The target is the Tail protein: MPITSTAEARNIMNNMAYEGIVAGAIQFVGDEKLTVPEGNIDWCRVQITHVVGNQETLANFNGVRRYNRTGTIIVQCFAPLSDRGFSRAEALAEQAVKVYEGKAGAGGIWFRNVRSVEVGAADGWHQFNAIAEFDYSIKR

The starting antibody Fv, with VH and VL each numbered sequentially: VH: EVQLLESGGGLVQPGGSLRLSCAASGFTISDYVMSWVRQAPGKGLEWVSAIGRRLGTTYYADSVKGRFTISRDNSKNTLYLQMNSLRAEDTAVYYCAKVESSQMKGFFWGQGTLVTVSS VL: DIQMTQSPSSLSASVGDRVTITCRASQSIAILLNWYQQKPGKAPKLLIYAADSLESGVPSRFSGSGSGTDFTLTISSLQPEDFATYYCQQLFDQRFTFGQGTKVEIK

In silico complex, binder last:
């Protein structure tokens, strides 16, 4: 099933995270009222950023053109500062890496350079990020 | 307070069908991953199936895939397991479980319902 | 599926003994492993979550360790109420597979 918009692609990638990250609560950038959870919980924030600009594939069939889209998905993974919050934040990021590593989403989204990065501790949280670069085509 | 109440178990012949229900209260079922786990008499725990939050993506153990269907009715706050083409090895206590989404503290378990598959 | 292999299948021990049970995953599950205790006719009871975190109300003689693929549950001094069957469970994905269980019996 072809992707027809960046909003559709964002929904697919968000849904992959929502279904695949089970070790913590999940927020999505682009939803209303992003908040920092209170209490002793582990959580993630999913951020999808498309690269500005269009790439157009010269080859087409039956007058349909392909527009390539690329970008980055970042899953910020947080756990409270505690004896084992570092390991729990890392585990969330490893789970998020599994979501995108080697998988194609619905509509042919491709993920590459999927990795986990330690960010450090700030504002009451240990943080790791899972990062993936994605690309897909829009048919119009 | 959170409660899970399984029903629908009973005696059924091989090749038969049975539908298990799990009525949930104290939480909204579509906000959590829900699961079925079974335990044959004198045997270990076996994960059977799960259904994802909100979107309801389904997952099945290989031993039941193609024969069992997990579903839910959000208006009744109830989880279901439709079991078709039942076999003797499907005889077990079936537990409904709510999966905690934070810190993965494990399952909140129902009381279980017995399914016996025998000729 | 992520396979969980538990060892031993059963063991006999006396009150006061140190008991060690192992669980191996077929692929890395990070620290996303739980340990349960189950007594006959009851639903499983959570003991340890996230590999080494003790659930509230669980005695400190229970401890867990490990990450990646190899995990251990230890009971430092076995008590009469600890004779039960113990299971590990992975929670790394939504296919929440269990180990086959370890029955701890009175010698």
């Amino acid at each position: 099933m072809p992707i027809t918009s960046t909003a559709e692609a964002r929904n697919i990638m968000n849904n992959m995270a929502y279904e695949g990250i089970v070790a913590g609560a999940i927020q999505f950038v682009g939803d209303e009222k992003l908040t920092v959870p209170e209490g002793n919980i582990d959580w993630c924030r999913v951020q999808i950023t498309h690269v500005v600009g269009n790439q157009e594939t010269l080859a087409n069939f039956n007058g349909v053109r392909r527009y390539n889209r690329t970008g980055t998905i970042i899953v910020q993974c947080f756990a409270p500062l505690s004896d084992r919050g570092f390991s729990r934040a890392e585990a969330l990021a490893e789970q998020a890496v599994k979501v995108y590593e080697g998988k194609a989403g619905a509509g042919g989204i491709w993920f590459r350079n999927v990795r986990s990065v330690e960010v450090g501790a700030a504002d009451g949280w240990h943080q790791f990020n899972a990062i993936a670069e994605f690309d897909y085509s829009i048919k119009r | 307070e959170v409660q899970l109440l399984e029903s629908g178990g009973g005696l059924v012949q091989p090749g038969g069908s049975l539908r298990l229900s799990c009525a949930a209260s104290g939480f909204t079922i579509s906000d959590y991953v829900m699961s079925w786990v079974r335990q044959a008499p004198g045997k270990g725990l076996e994960w059977v199936s799960a259904i994802g939050r909100r979107l309801g993506t389904t997952y099945y153990a290989d031993s039941v895939k193609g024969r069992f269907t997990i579903s839910r009715d959000n208006s009744k706050n109830t989880l279901y397991l439709q079991m078709n083409s039942l076999r003797a090895e499907d005889t077990a206590v079936y537990y409904c479980a709510k999966v905690e989404s934070s810190q993965m503290k494990g399952f909140f378990w129902g009381q279980g319902t017995l399914v016996t598959v025998s000729s | 599926d992520i396979q969980m292999t538990q060892s031993p299948s059963s063991l006999s021990a006396s009150v006061g003994d140190r008991v060690t049970i192992t669980c191996r995953a077929s692929q890395s599950i990070a620290i996303l492993l739980n340990w349960y205790q189950q007594k006959p006719g009851k639903a499983p009871k959570l003991l340890i979550y996230a590999a080494d975190s003790l659930e509230s109300g669980v005695p400190s003689r229970f401890s867990g360790s490990g990450s990646g693929t190899d995990f251990t549950l230890t009971i430092s001094s076995l008590q009469p109420e600890d004779f039960a069957t113990y299971y590990c469970q992975q929670l790394f994905d939504q296919r929440f597979t269990f180990g086959q269980g370890t029955k701890v019996e009175i010698k």

All structures and changes in binding described here are computed predictions, not measurements.

Candidate 1 carries VH R53G, R54K and T57I with VL I31L, and the predicted call is far worse. In the reference, initially the starting design, VH Arg53 hydrogen-bonds to the backbone of target Tyr18 and Ile21, and both arginines rest against that tyrosine. VH Thr57 bonds to target Glu19, and VL Ile31 meets target Ser87 and Arg88. The variant has no reliable pose. Removing hydrogen-bond donors is a plausible cause, but no mutation is isolated.

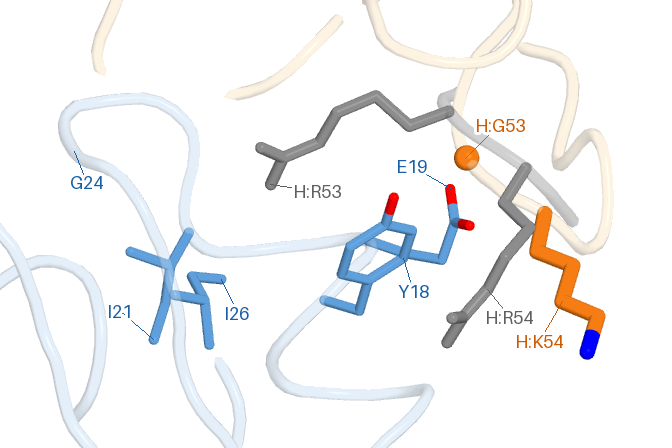
VH R53G and R54K are overlaid on the reference pose near target Tyr18, Glu19 and Ile21, with old side chains gray, new ones orange and target residues blue. The close-ups each come from a single predicted structure, whose polar contacts are dashed; only those that persist from model to model count as bonds in the text.

According to the prediction, candidate 2, the VH S102I variant, binds far worse than the reference. VH Ser102 only grazes target Ala23, Gly24, Ile41 and Asp42, and with isoleucine the complex cannot be modelled confidently. A larger, branched side chain may not fit between these target loops.

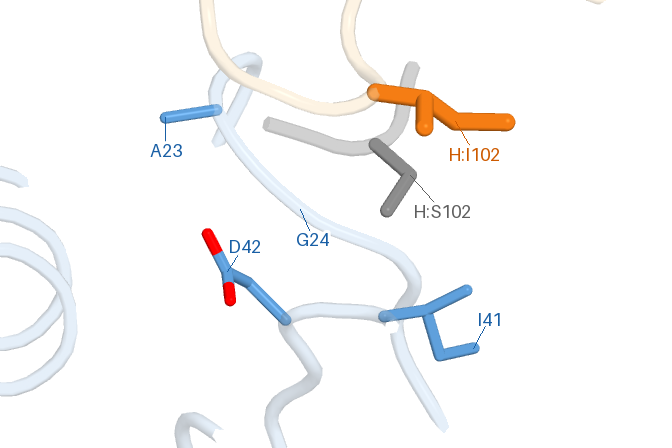
VH S102I is shown among target Ala23, Gly24, Ile41 and Asp42.

Introduced in candidate 3, VH V33I gives a greatly improved predicted affinity. The valine in CDR-H1 has no persistent contact, whereas isoleucine reaches target Val22, and VH Met104 gains contact with target Asp42. The added carbon probably helps bury nonpolar surface. This candidate becomes the reference.

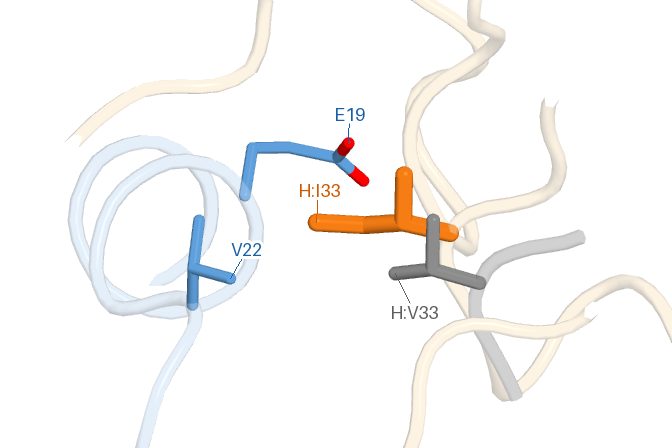
VH V33I is shown with target Glu19 and Val22.

If the binder is given VH Q103R, as in candidate 4, it is expected to bind far worse. The glutamine hydrogen-bonds to the backbone of target Asn40. Arginine may fail to replace that bond in these surroundings, although there is no dependable pose to show it.

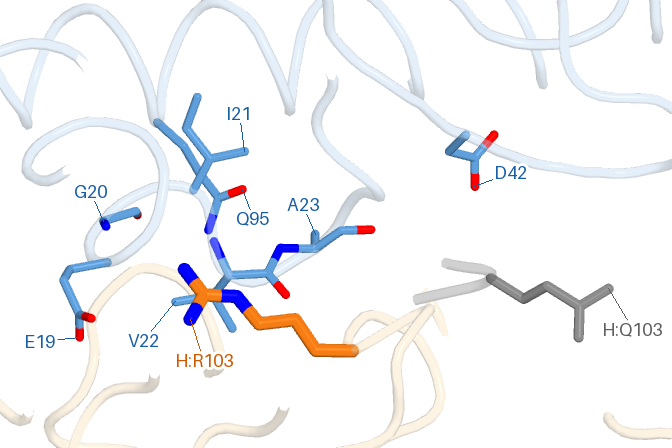
VH Q103R is overlaid on the reference pose, with target Glu19 to Ala23, Asp42 and Gln95 drawn.

For candidate 5, VL A30Y, the predicted call is no real difference. Tyrosine keeps the alanine's contact with target Ala91 and adds packing and a hydrogen bond to target Glu94. However, VL Leu32 leaves target Gln95, and VL Asp93 loses its salt bridge to target Lys98. Gains and losses appear to cancel, and the reference stays.

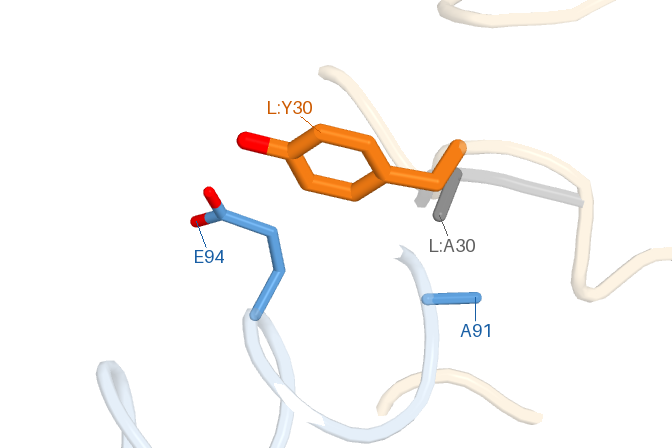
VL A30Y is shown beside target Ala91 and Glu94.

Candidate 6, combining VH L55G and S101Q with VL A30Y and Q94N, is predicted to bind better than the reference. The packing of VH Leu55 against target Glu19 is lost, but the backbones of VH Gly56 and Thr57 now bond to that glutamate. VL Tyr30 covers target Glu90, Ala91 and Glu94, bonding to the last. Shortening VL residue 94 moves its hydrogen bond from the backbone of target Glu19 to that of Gly20, and VH Ile33 shifts from target Val22 to Gly20.

Meanwhile, VH Gln101 lacks the serine's backbone bonds to target Gly24 and Ala25, and VH Ser102 releases target Ile41 and Asp42. A closer fit of CDR-H2 around the glutamate may outweigh these losses, though no single mutation can take the credit. All four enter the reference.

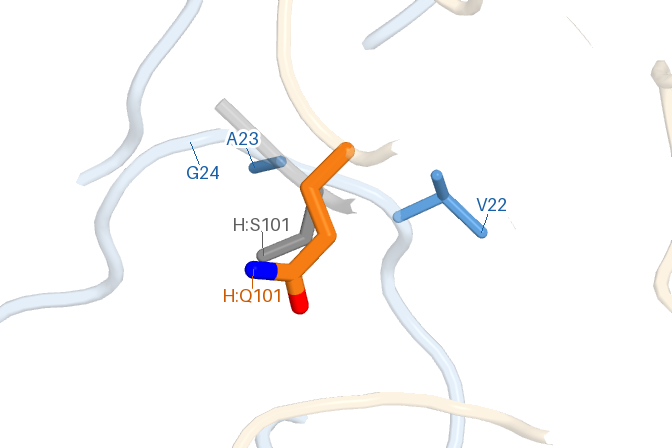
VH S101Q is shown along target Val22, Ala23 and Gly24.

Introduced together in candidate 7, VH G56S and Q103R with VL Y49Q improve the computed affinity. VH Ser56 keeps the glycine's backbone bond and adds hydroxyl bonds to target Asn15 and Glu19. VH Arg103 trades hydrogen bonds to target Asn40 for packing there and a salt bridge with target Asp83, despite lying against the like-charged target Arg88. Neither residue at VL framework position 49 makes lasting contact. Elsewhere, VH Gly55 gains a bond to target Glu19, and VH Lys105 to the backbone of target Val22.

Since VH Q103R alone fares badly in candidate 4, its effect seems to depend on the surrounding sequence. All three mutations are carried into the new reference.

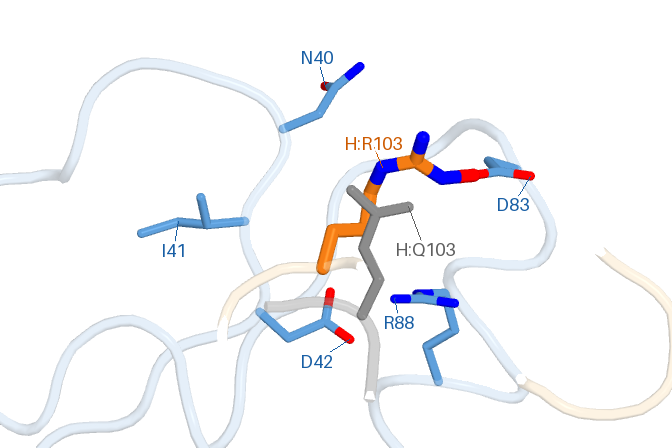
VH Q103R is shown with target Asn40, Asp42, Asp83 and Arg88.

Given VH R54Y, G55V and S56G with VL Q49Y, candidate 8 is expected to bind far worse. In the reference, VH residues 54 to 56 hydrogen-bond around target Asn15 and Glu19, while VL Gln49 has no steady partner. The variant cannot be placed reliably, perhaps because the loop loses donors and gains a conformationally restrictive valine.

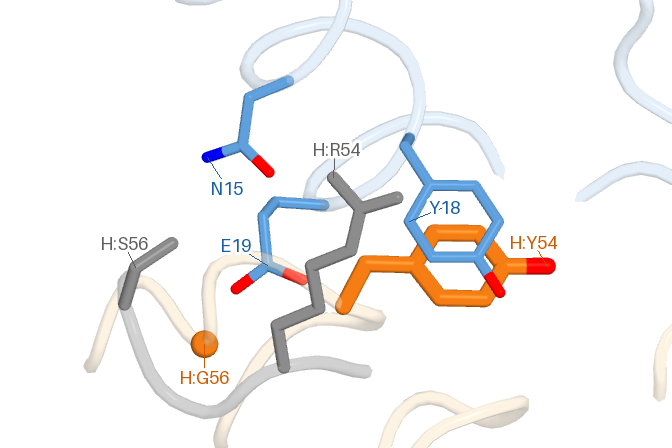
VH R54Y and S56G are overlaid on the reference pose beside target Asn15, Tyr18 and Glu19.

Candidate 9 carries VH R54K, G55F and S102G, and the predicted call is far worse. VH Lys54 still touches target Tyr18 but lacks the arginine's bond to target Asn15. VH Phe55 adds packing against target Asn15 and Glu19, yet VH Ser56 loses its side-chain bonds to both. VH Gly102 gives up the serine's contact with target Ile41. Aromatic bulk seems a poor substitute for these interactions.

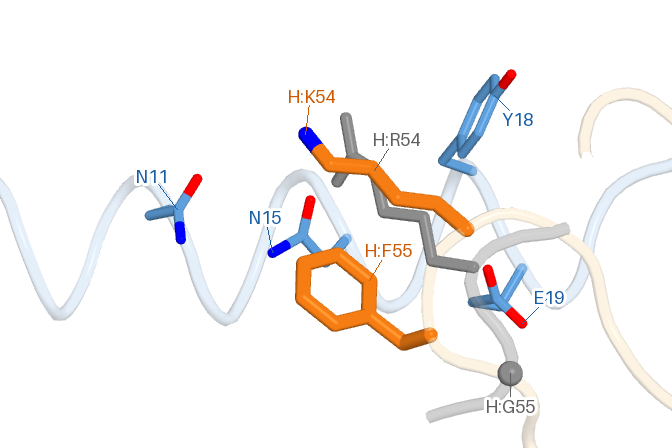
VH R54K and G55F are shown with target Asn11, Asn15, Tyr18 and Glu19.

According to the prediction, candidate 10, with VH R53L and VL Y30H and D52Q, binds far worse than the reference. Leucine cannot reproduce the side-chain bonds of VH Arg53 to the target backbone, neutral VL Gln52 cannot form the salt bridge to target Arg84, and VL His30 offers the target helix a smaller ring. Without a trustworthy pose, any of these could be responsible.

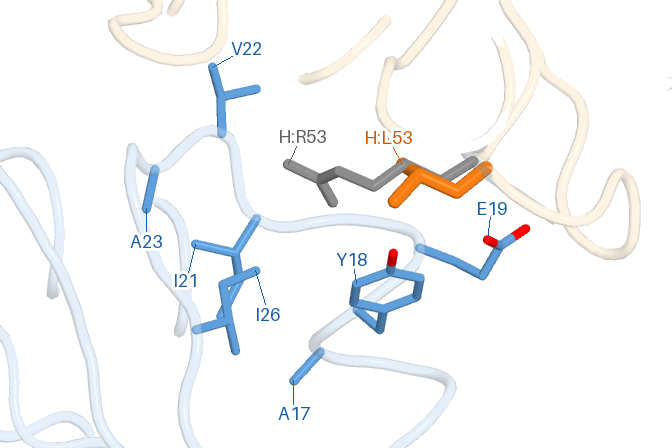
VH R53L is overlaid on the reference pose near target Tyr18, Glu19 and Ile21.

In candidate 11, VH R54S, S56G and R103G with VL N94M compromise the modelled affinity. CDR-H2 still bonds to target Glu19, but loses its bonds to target Asn15 and the packing of VH Arg54 against target Tyr18. VH Gly103 forfeits the salt bridge to target Asp83, and VL Met94 touches target Gly20 without the asparagine's hydrogen bond. A new salt bridge between VH Lys105 and target Asp42 apparently does not make up the difference.

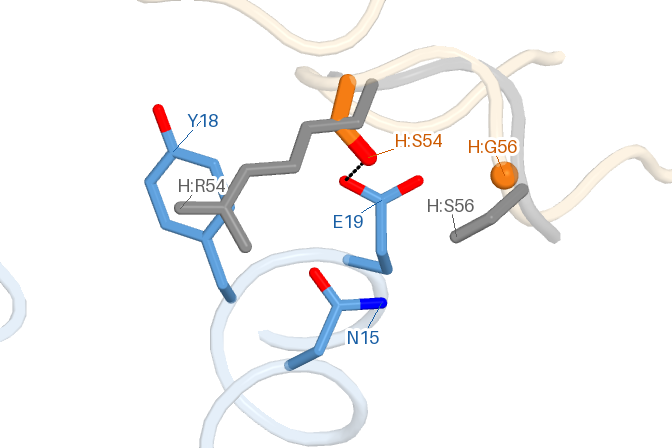
VH R54S and S56G are shown with target Asn15, Tyr18 and Glu19.

If the binder receives VH G55V and K105R with VL Y30V, as in candidate 12, it is expected to bind far worse. In the reference, VH Gly55 bonds to target Glu19, VH Lys105 holds target Val22, and VL Tyr30 spans target Glu90, Ala91 and Glu94. No convincing pose emerges. Valine may distort CDR-H2 or be too short in CDR-L1, but the effects cannot be separated.

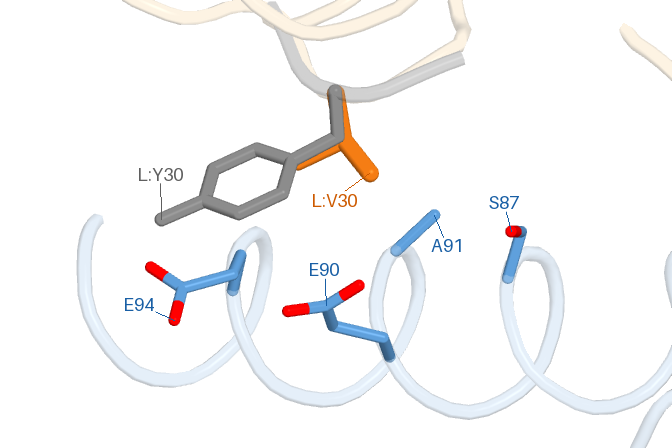
VL Y30V is shown beside target Ser87, Glu90, Ala91 and Glu94.

For candidate 13, VL Y30F, the predicted call is essentially no difference. Phenylalanine covers the same target residues but cannot hydrogen-bond to target Glu94, which suggests that the hydroxyl contributes little. The reference keeps tyrosine.

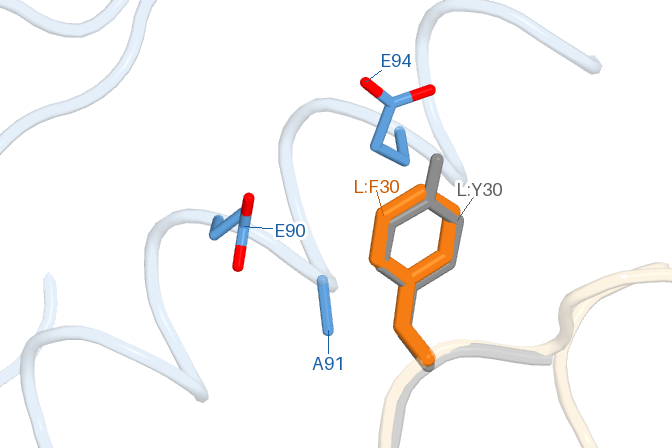
VL Y30F is shown against target Glu90, Ala91 and Glu94.

Candidate 14, the VH R54Y, S56G and K105R variant, is predicted to bind worse than the reference. VH Tyr54 lies against target Asn15, Tyr18 and Glu19, but the side-chain hydrogen bonds of VH Arg54 and Ser56 vanish. VH Arg105 retains target Val22 and adds a bond to target Gln95, while VL Leu32, Leu91 and Phe92 lose hold of that glutamine. These losses probably outweigh gains such as a bond from VH Thr57 to target Glu19.

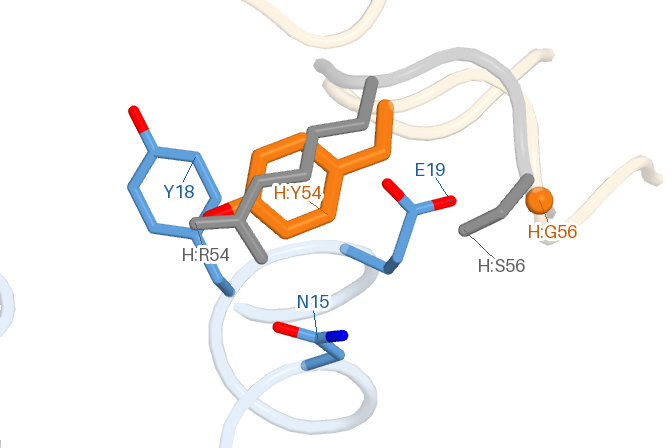
VH R54Y and S56G are shown with target Asn15, Tyr18 and Glu19.

Introduced alone in candidate 15, VH G55Y severely compromises the predicted affinity. The glycine bonds to target Glu19 through its backbone, and the tyrosine variant has no well-defined pose. Leucine is accommodated here in the starting design, so the preference for glycine may belong to the remodelled loop, which could lack room for a ring or need glycine's backbone freedom.

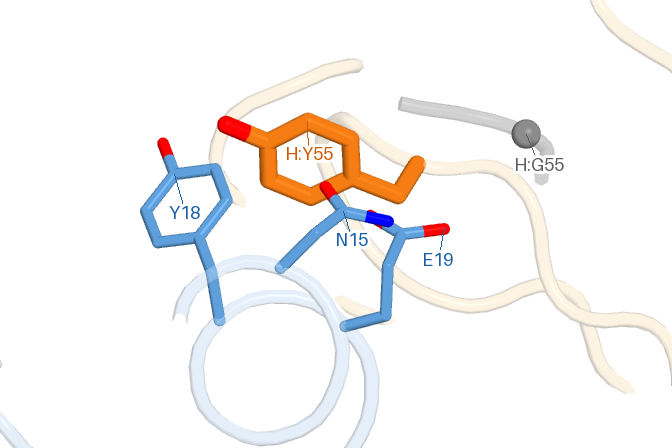
VH G55Y is overlaid on the reference pose near target Asn15, Tyr18 and Glu19.

The best design overall is candidate 7, predicted to bind far better than the start, with a confidently modelled interface. It carries VH V33I, L55G, G56S, S101Q and Q103R, and VL A30Y, Y49Q and Q94N.

Its sequence is: VH: EVQLLESGGGLVQPGGSLRLSCAASGFTISDYIMSWVRQAPGKGLEWVSAIGRRGSTTYYADSVKGRFTISRDNSKNTLYLQMNSLRAEDTAVYYCAKVEQSRMKGFFWGQGTLVTVSS VL: DIQMTQSPSSLSASVGDRVTITCRASQSIYILLNWYQQKPGKAPKLLIQAADSLESGVPSRFSGSGSGTDFTLTISSLQPEDFATYYCQQLFDNRFTFGQGTKVEIK

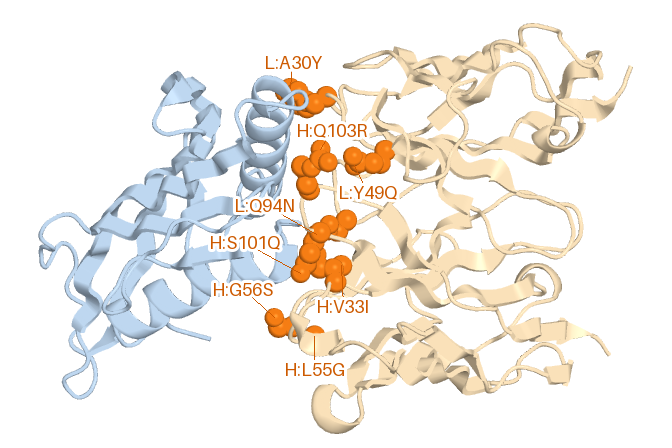
The whole final complex is shown with the target pale blue, the binder pale orange and side chains that differ from the start as orange spheres.

The predictions favor a CDR-H2 rich in hydrogen-bond donors around target Asn15, Tyr18 and Glu19: arginines at VH 53 and 54, glycine at VH 55 and serine at VH 56. They also favor isoleucine at VH 33, the only gain traced to a single mutation. In CDR-H3 they prefer a small serine at VH 102, with VH Lys105 against target Val22, and they accept VH Arg103 near target Asp83 only in the later sequence context.

On the other side of the interface, the favored design sets VL Ile31, Leu32 and Phe92 against the target helix from Ser87 to Lys98, pairs VL Asp52 with target Arg84, and bonds VL Asn94 to target Gly20. Tyrosine and phenylalanine serve about equally at VL 30. The changes to avoid are added bulk at VH 102, branched or aromatic residues at VH 55 in the remodelled loop, and combinations that strip CDR-H2 of its polar side chains.